Nanobody edits against an Xre/MbcA/ParS-like antitoxin protein

The target is the antitoxin Xre/MbcA/ParS-like toxin-binding domain-containing protein from Burkholderia.

Target sequence: MIELEQYYGGDESWEKFSSLFSKYIDLPEVKELAADLNGHIDLAYTIYWVAGPKSAKKWIDSNVPALDGIRPVDCVNDPELVKRLRECLMRMPS

Starting nanobody, numbered sequentially along the chain: QVQLQESGGGLVQPGGSLRLSCAASGFTVEDSNMSWVRQAPGEGREWVSGIMEGTGSTDYADSVKGRFTIARDNVKNTLYLLMDSLKSDDTAVYYCAKNVVIEDGDTMEPGFSWGQGTQVTVSS

A model of the two together, with the target as the first chain:
Amino acid sequence: MIELEQYYGGDESWEKFSSLFSKYIDLPEVKELAADLNGHIDLAYTIYWVAGPKSAKKWIDSNVPALDGIRPVDCVNDPELVKRLRECLMRMPS
Amino acid sequence: QVQLQESGGGLVQPGGSLRLSCAASGFTVEDSNMSWVRQAPGEGREWVSGIMEGTGSTDYADSVKGRFTIARDNVKNTLYLLMDSLKSDDTAVYYCAKNVVIEDGDTMEPGFSWGQGTQVTVSS
């Protein structure tokens, strides 16, 4: 179990975690992910790293067990589902 | 099978240096996002550094930036963490981690494969 997720503190924890990956913000692949994620650029560059460059596009369209089978692309229009997606990314499954 | 074996930890004085190694088998290090993660006693795990598959772009937590260097040797299929200017706060078990994505039908689950860890103790 990755202990990083046990210290989730809402928006502040998300900003701290996601900022580790913000240097990818200008990559074309990340901009494409952001467009698919309703403009959420922080989700885009975080997913780019967590799922990897090759898997990120497919993962956002995939059913995710940690999200009760919801797809990441289906989270981005509901603020509560966005929080769940953030929690999912901060908790790296083992 | 993915296997990760960390080594190179030990007891070191403050200001000292260590090089950690992670020998990988069952996959190619260059083709994976790789990380070092540490856990101090009684604390949660802290992501320390990562290296992006392919390009080798590196990232570091603010707590280690400028002191630690992540590197890979694609010939030996090995990940390294070079640690300089060590402090007592760096005392922890250090784990090598490989990003994984597990596909099963129409589901995908990201996560990590972990090594067993190597102890680093920085003590005056």
């Amino acid at each position: 179990m990755i202990e990083l997720e046990q210290y989730y503190g809402g928006d502040e924890s998300w900003e701290k975690f996601s900022s580790l990956f913000s240097k990818y913000i200008d990559l074309p692949e990340v901009k494409e992910l952001a467009a698919d994620l309703n403009g959420h650029i922080d989700l885009a560059y975080t997913i780019y790293w967590v799922a990897g460059p090759k898997s990120a596009k497919k993962w956002i369209d995939s059913n995710v067990p940690a999200l009760d089978g919801i797809r990441p692309v289906d989270c981005v229009n509901d603020p509560e589902l966005v929080k769940r997606l953030r929690e999912c990314l901060m908790r790296m499954p083992s | 099978q993915v296997q990760l074996q960390e080594s190179g930890g030990g007891l070191v004085q403050p200001g000292g240096s260590l090089r950690l190694s992670c020998a990988a088998s069952g996959f190619t290090v260059e083709d994976s996002n790789m990380s070092w993660v540490r856990q101090a006693p009684g604390e949660g795990r802290e992501w320390v550094s990562g290296i992006m598959e392919g390009t080798g772009s590196t990232d570091y937590a603010d707590s280690v930036k400028g002191r630690f260097t992540i590197a890979r040797d694609n010939v030996k299929n090995t990940l390294y963490l070079l640690m300089d200017s060590l402090k007592s706060d760096d005392t922890a078990v250090y784990y090598c981690a490989k990003n994984v994505v597990i596909e099963d039908g129409d589901t995908m689950e990201p996560g990590f494969s972990w090594g067993q860890g190597t102890q680093v103790t920085v003590s005056s």

Every structure and every effect on binding described here comes from computation, not from an experiment.

The first variant carries Thr107→Ser in the binder's CDR3, where the threonine rests against target Asn63 and Pro65. Benchmarked against the running best, here the starting design, it ranks about equally for predicted binding. Serine keeps the Pro65 contact but gives up Asn63, which suggests that the threonine's methyl group adds little. The edit is not kept.

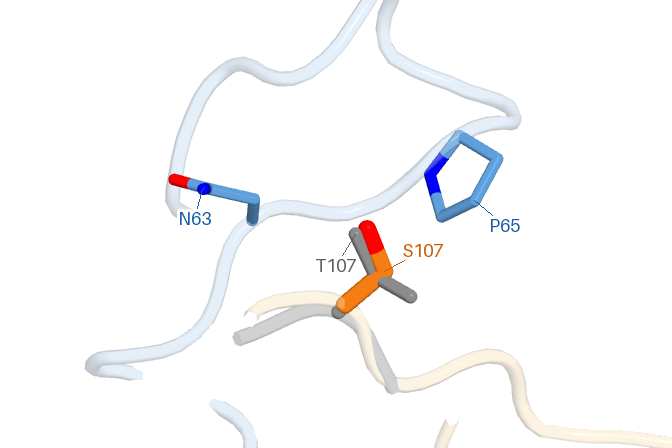
Thr107→Ser, with the old side chain in gray, the new one in orange, and target Asn63 and Pro65 in blue. Each close-up shows one of several predicted models, with close polar atoms joined by dashes; a bond that most other predictions lack is treated as absent in the text.

Glu103→Tyr replaces a CDR3 glutamate that forms a salt bridge with target Lys58. In the model, this variant looks like a step backward. The tyrosine cannot be placed reliably, so its contacts are unknown. A neutral ring cannot supply the charge that pairs with the lysine, and that loss is the likely cost. Glu103 stays.

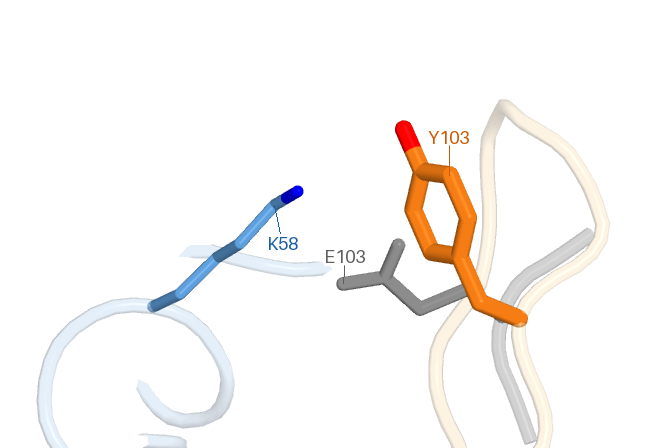
Glu103→Tyr beside target Lys58.

Pro110→Ile changes a CDR3 proline that lies against target Val50 and Trp59. Carrying this edit, the binder is predicted to interact with the target more strongly than the running best does. Isoleucine still meets target Trp59 and now reaches Ala51 and Met92 in place of Val50. The branched hydrocarbon probably fills this nonpolar patch better than the compact proline ring, although contacts also shift elsewhere in the CDRs. This variant becomes the running best.

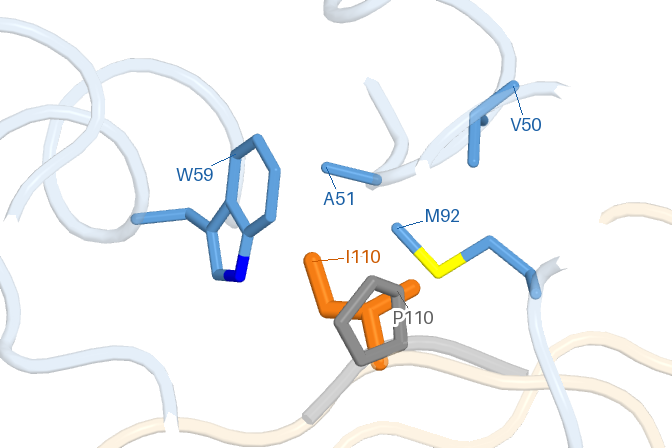
Pro110→Ile among target Val50, Ala51, Trp59 and Met92.

Asp59→Trp falls in CDR2, where the aspartate forms a salt bridge with target Lys23 and both touches and hydrogen-bonds to target Tyr24. The predicted effect on binding is strongly favorable. The tryptophan gives up those polar bonds and settles against target Leu20, Phe21, Tyr24 and Trp49, while binder Trp47 leaves target Phe21 and Trp49 and picks up Phe17. The likely explanation is that covering this largely aromatic patch with a broad ring is worth much more than pairing with the lysine beside it. The edit joins Ile110 in the running best.

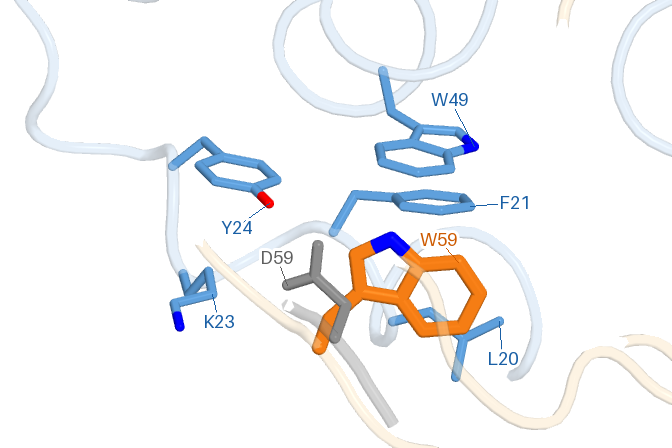
Asp59→Trp with target Leu20, Phe21, Lys23, Tyr24 and Trp49.

Glu53→Val alters a CDR2 residue that leans on target Pro53. For this variant, the predicted affinity declines. Valine touches the same proline, and the only contact lost is between binder Trp47 and target Pro93, so the contacts offer no clear explanation. The glutamate may benefit from a loose attraction to nearby target Lys54, and it is retained.

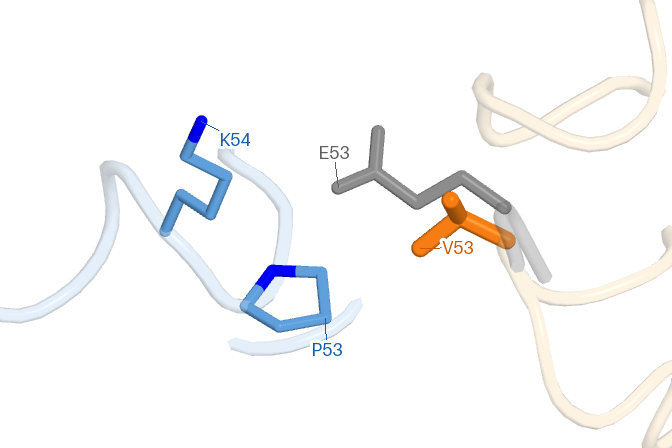
Glu53→Val near target Pro53 and Lys54.

Phe112→Tyr adds a hydroxyl to a CDR3 ring that contacts Met92 and Pro93 near the target's C terminus. As modelled, the variant looks like an improvement. Tyrosine stays on Pro93, while target Met92 leaves binder positions 110 and 112 for the framework residues Val37, Arg45 and Trp47. Binder Trp47 and Trp114 lose packing against Pro93. The more polar ring may encourage the methionine to take a better seat on the framework. Tyr112 is carried forward with Trp59 and Ile110.

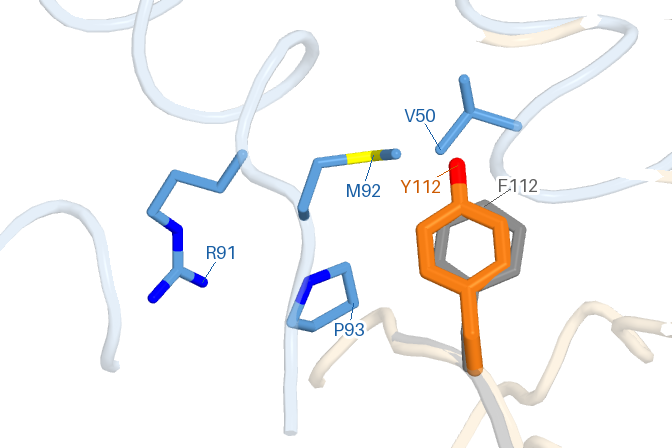
Phe112→Tyr with target Val50, Arg91, Met92 and Pro93.

Met108→Ser shortens a CDR3 residue whose side chain lies along target Lys58, Trp59 and Ser62 and whose backbone hydrogen-bonds to target Trp59 and Asn63. With this edit, the computed interaction roughly matches that of the running best. Serine loses the side-chain packing but preserves the backbone bonds, suggesting that the main chain does the useful work here. The running best is unchanged.

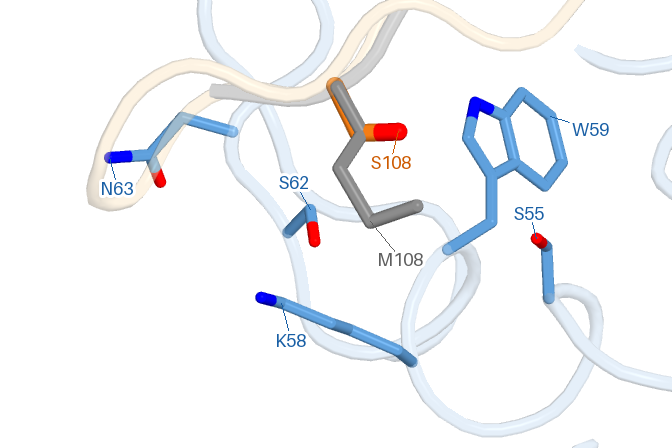
Met108→Ser alongside target Ser55, Lys58, Trp59, Ser62 and Asn63.

Met52→Val edits a CDR2 methionine set among target Tyr24, Tyr48, Trp49 and Pro53. The predicted effect on binding is negligible. Valine reaches the same residues, and new contacts appear nearby, including binder Ser35 with target Trp49 and binder Glu53 with target Lys54. A smaller side chain seems sufficient, perhaps because its neighbors make up the difference. The edit is not adopted.

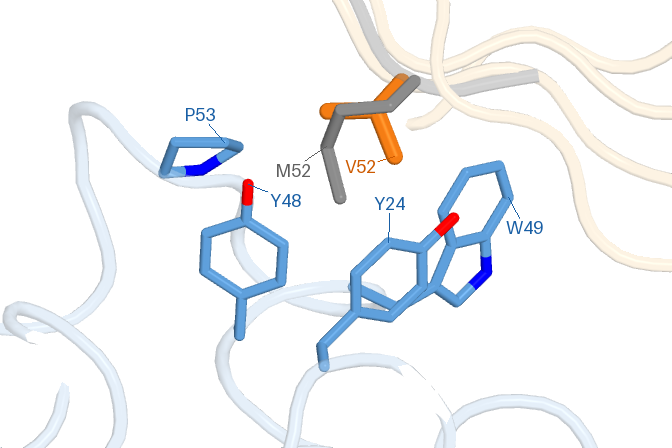
Met52→Val among target Tyr24, Tyr48, Trp49 and Pro53.

Gly50→Tyr puts a large ring at a CDR2 position where glycine only grazes target Trp49. Compared with the running best, the variant ranks far lower for predicted binding. The tyrosine hydrogen-bonds to the backbone of target Leu20 and contacts Phe21, Tyr24 and Trp49, but target Met92 slips off the binder's Val37, Arg45 and Trp47. Binder Trp59 already covers the patch that the tyrosine enters, so the added ring probably crowds the site and disturbs the wider fit. New local contacts need not mean a better interface. Gly50 stays.

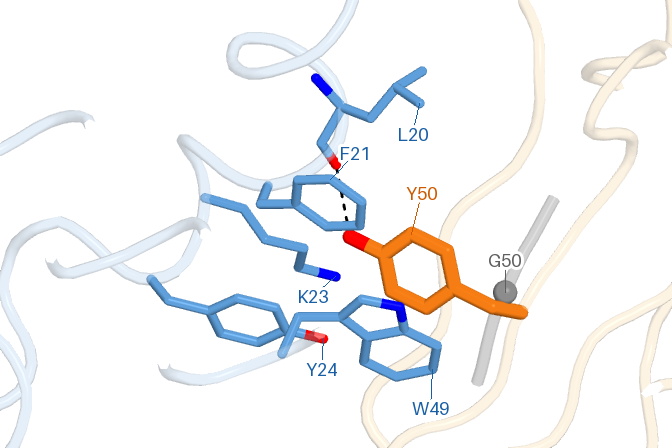
Gly50→Tyr with target Leu20, Phe21, Lys23, Tyr24 and Trp49.

Thr58→Ser trims a CDR2 residue that hydrogen-bonds through its backbone to target Lys23. In the prediction, this one looks like a wash. Serine makes the same bond, as might be expected of a contact that does not involve the side chain. The running best keeps its threonine.

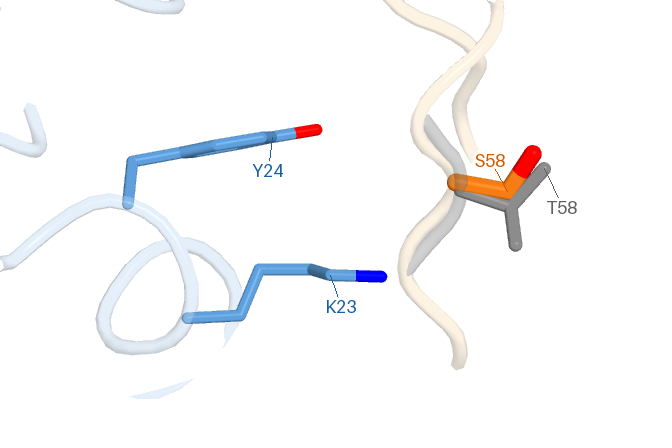
Thr58→Ser beside target Lys23 and Tyr24.

Asn99→Met replaces a CDR3 asparagine that hydrogen-bonds to the backbone of target Trp49 and Val50. Carrying methionine, the binder forms a weaker predicted interaction than the running best. The new side chain touches target Ala51 but makes neither bond, and the framework contacts shift from target Met92 toward Pro93. Exposed backbone groups at the end of a helix generally favor polar partners, so losing the amide is the likely cost. The edit is dropped.

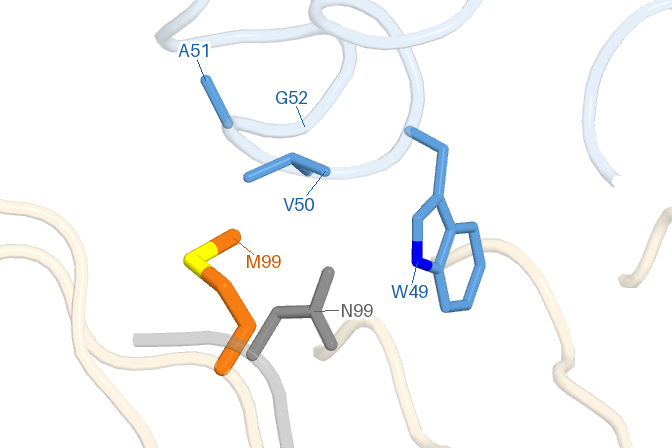
Asn99→Met near target Trp49, Val50, Ala51 and Gly52.

Trp59→Asp restores the starting residue in CDR2, removing the ring that lies against target Leu20, Phe21, Tyr24 and Trp49. The computed effect on binding is strongly unfavorable. Aspartate recovers the salt bridge to target Lys23 and hydrogen-bonds to Tyr24 and Trp49, but it does not reach Leu20 or Phe21. With Tyr112 now present, the comparison again suggests that polar bonds cannot make up for nonpolar burial at this site. The binder keeps Trp59.

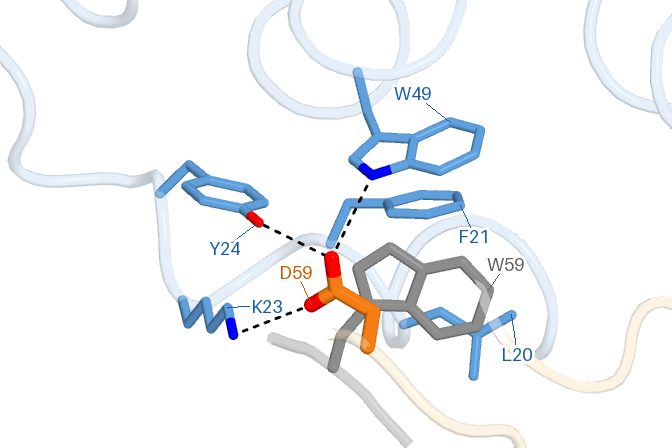
Binder Trp59→Asp with target Leu20, Phe21, Lys23, Tyr24 and Trp49.

Glu103→Asp shortens the CDR3 acid that rests against target Lys58 and forms a salt bridge with it. For this variant, the predicted affinity holds steady. Aspartate loses the packing but maintains the salt bridge. Taken with the tyrosine result, this suggests that charge matters more than length at position 103. The edit is not carried forward.

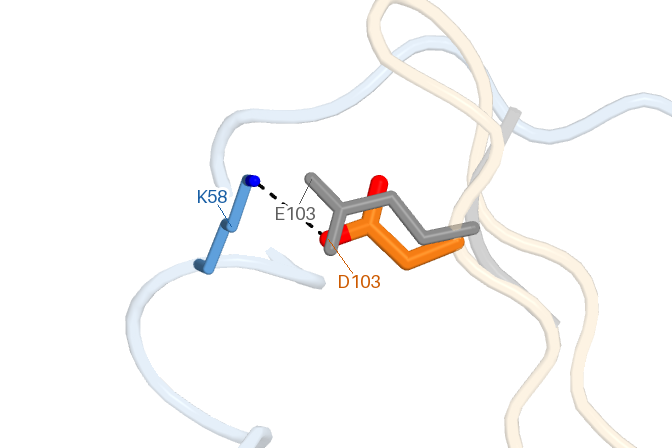
Glu103→Asp beside target Lys58.

Gly111→Trp adds bulk to CDR3 where glycine makes only a glancing contact with target Pro93. Set against the running best, the variant ranks about equally for computed binding. Tryptophan lies against target Pro93 and Ser94, and binder Tyr112 gains a backbone hydrogen bond to Pro93 while binder Trp114 loses its own. Gains and losses may cancel, or covering the very end of the target chain may be worth little. Gly111 remains.

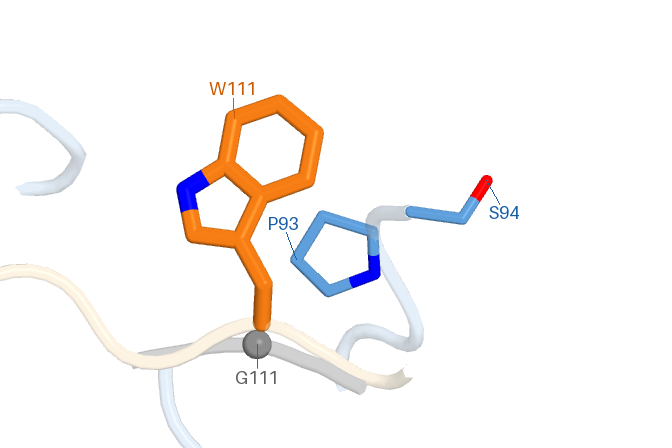
Gly111→Trp near target Pro93 and Ser94.

Val101→Leu lengthens a CDR3 side chain that sits on target Ala51 and Ser55. The modelled result looks like a draw. Leucine only brushes target Ala51, Ser55 and Trp59, so the larger residue makes looser contact. Snug packing here appears to contribute little, and the valine stays.

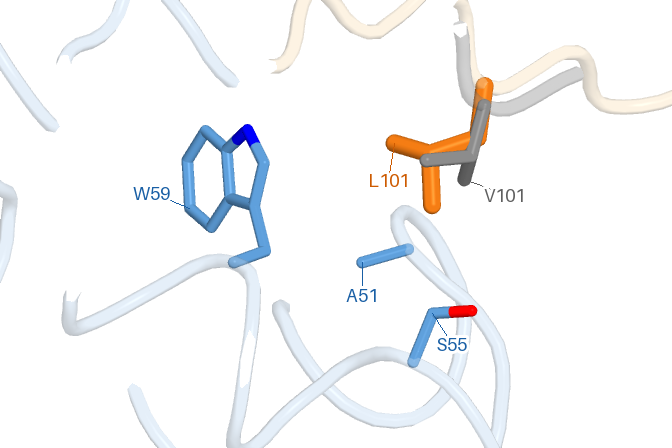
Val101→Leu with target Ala51, Ser55 and Trp59.

Asp106→Thr removes a charge from a CDR3 residue whose backbone hydrogen-bonds to the backbone of target Asn63. With threonine in place, the predicted interaction is about as strong as that of the running best. The backbone bond persists, and the side chain adds a hydrogen bond to Asn63. That addition may do little more than replace a bond to water. The edit is not kept.

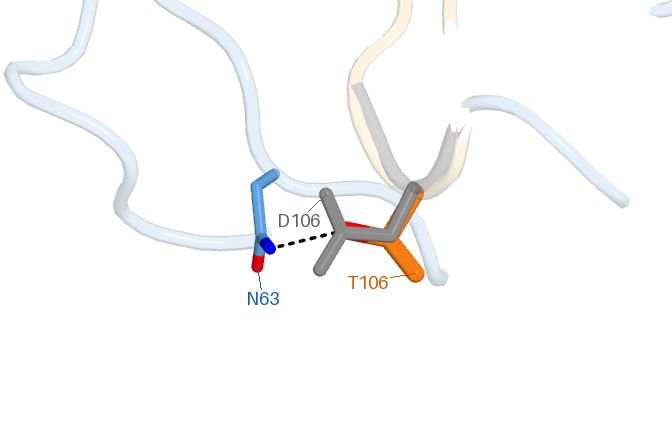
Asp106→Thr beside target Asn63.

Met52→Glu introduces a charge where the CDR2 methionine contacts target Tyr24, Tyr48, Trp49 and Pro53. The prediction shows essentially no effect on binding. Glutamate stays against the tyrosines and hydrogen-bonds to Tyr48, but leaves Trp49 and Pro53. Nearby, binder Glu53 gains a salt bridge to target Lys54, while binder Ser57 and Trp59 lose contact with Tyr24. New polar bonds plausibly offset the lost packing, and as with valine, the surroundings seem able to adjust. Met52 stays.

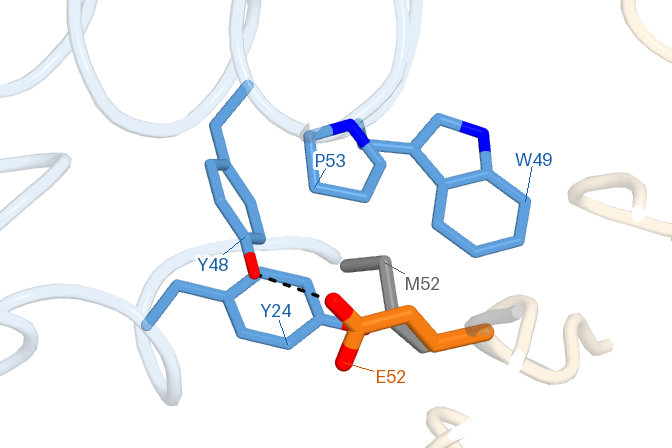
Met52→Glu among target Tyr24, Tyr48, Trp49 and Pro53.

Glu109→Asp shortens a CDR3 side chain that touches target Pro65, hydrogen-bonds to the backbone of Ala66 and forms a salt bridge with Arg91. For this variant, the computed affinity is about unchanged. Aspartate retains only the Pro65 contact. The contacts do not explain why this costs so little, though polar bonds exposed to water often have small net value. The edit is not adopted.

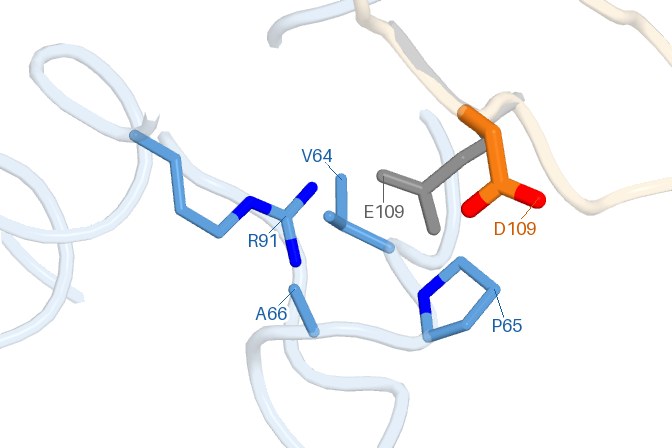
Glu109→Asp with target Val64, Pro65, Ala66 and Arg91.

The best design overall is Asp59→Trp + Pro110→Ile + Phe112→Tyr. It ranks far above the starting nanobody for predicted binding, and its interface is modelled with confidence.

Final sequence: QVQLQESGGGLVQPGGSLRLSCAASGFTVEDSNMSWVRQAPGEGREWVSGIMEGTGSTWYADSVKGRFTIARDNVKNTLYLLMDSLKSDDTAVYYCAKNVVIEDGDTMEIGYSWGQGTQVTVSS

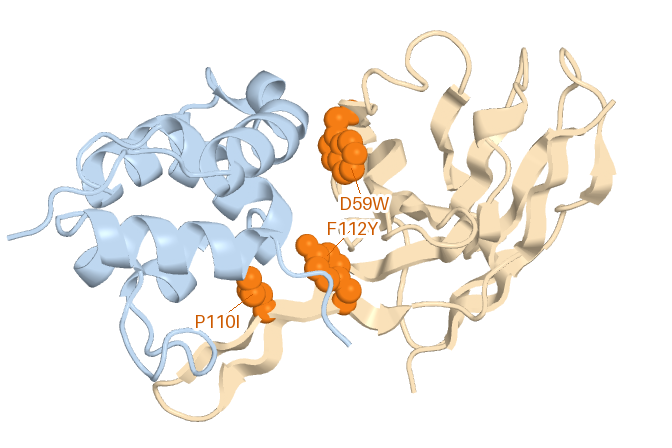
The whole final complex, with the target in pale blue, the binder in pale orange, and the side chains that differ from the start as orange spheres.

Against this target, the predictions most strongly favor a large aromatic side chain at binder position 59, where tryptophan covers target Leu20, Phe21, Tyr24 and Trp49. They also favor a branched nonpolar residue at 110, where isoleucine in the final model meets target Val50, Ala51 and Trp59. Tyrosine is preferred to phenylalanine at 112, in an arrangement that seats target Met92 on the nanobody framework.

The polar features they favor are an amide at binder position 99 for the backbone of target Trp49 and Val50, and an acid of either length at 103 for target Lys58. Glutamate is also preferred to valine at 53, for less certain reasons. Binder positions 58, 106 and 108 hydrogen-bond through the backbone and accept the side chains tried, while 52, 101, 107, 109 and 111 also tolerate their edits without gain. The changes to avoid, by these predictions, are replacing the binder's Asn99, Glu103 or Glu53 with largely nonpolar residues and, above all, putting aspartate at 59 or a bulky ring at 50 alongside the binder's Trp59.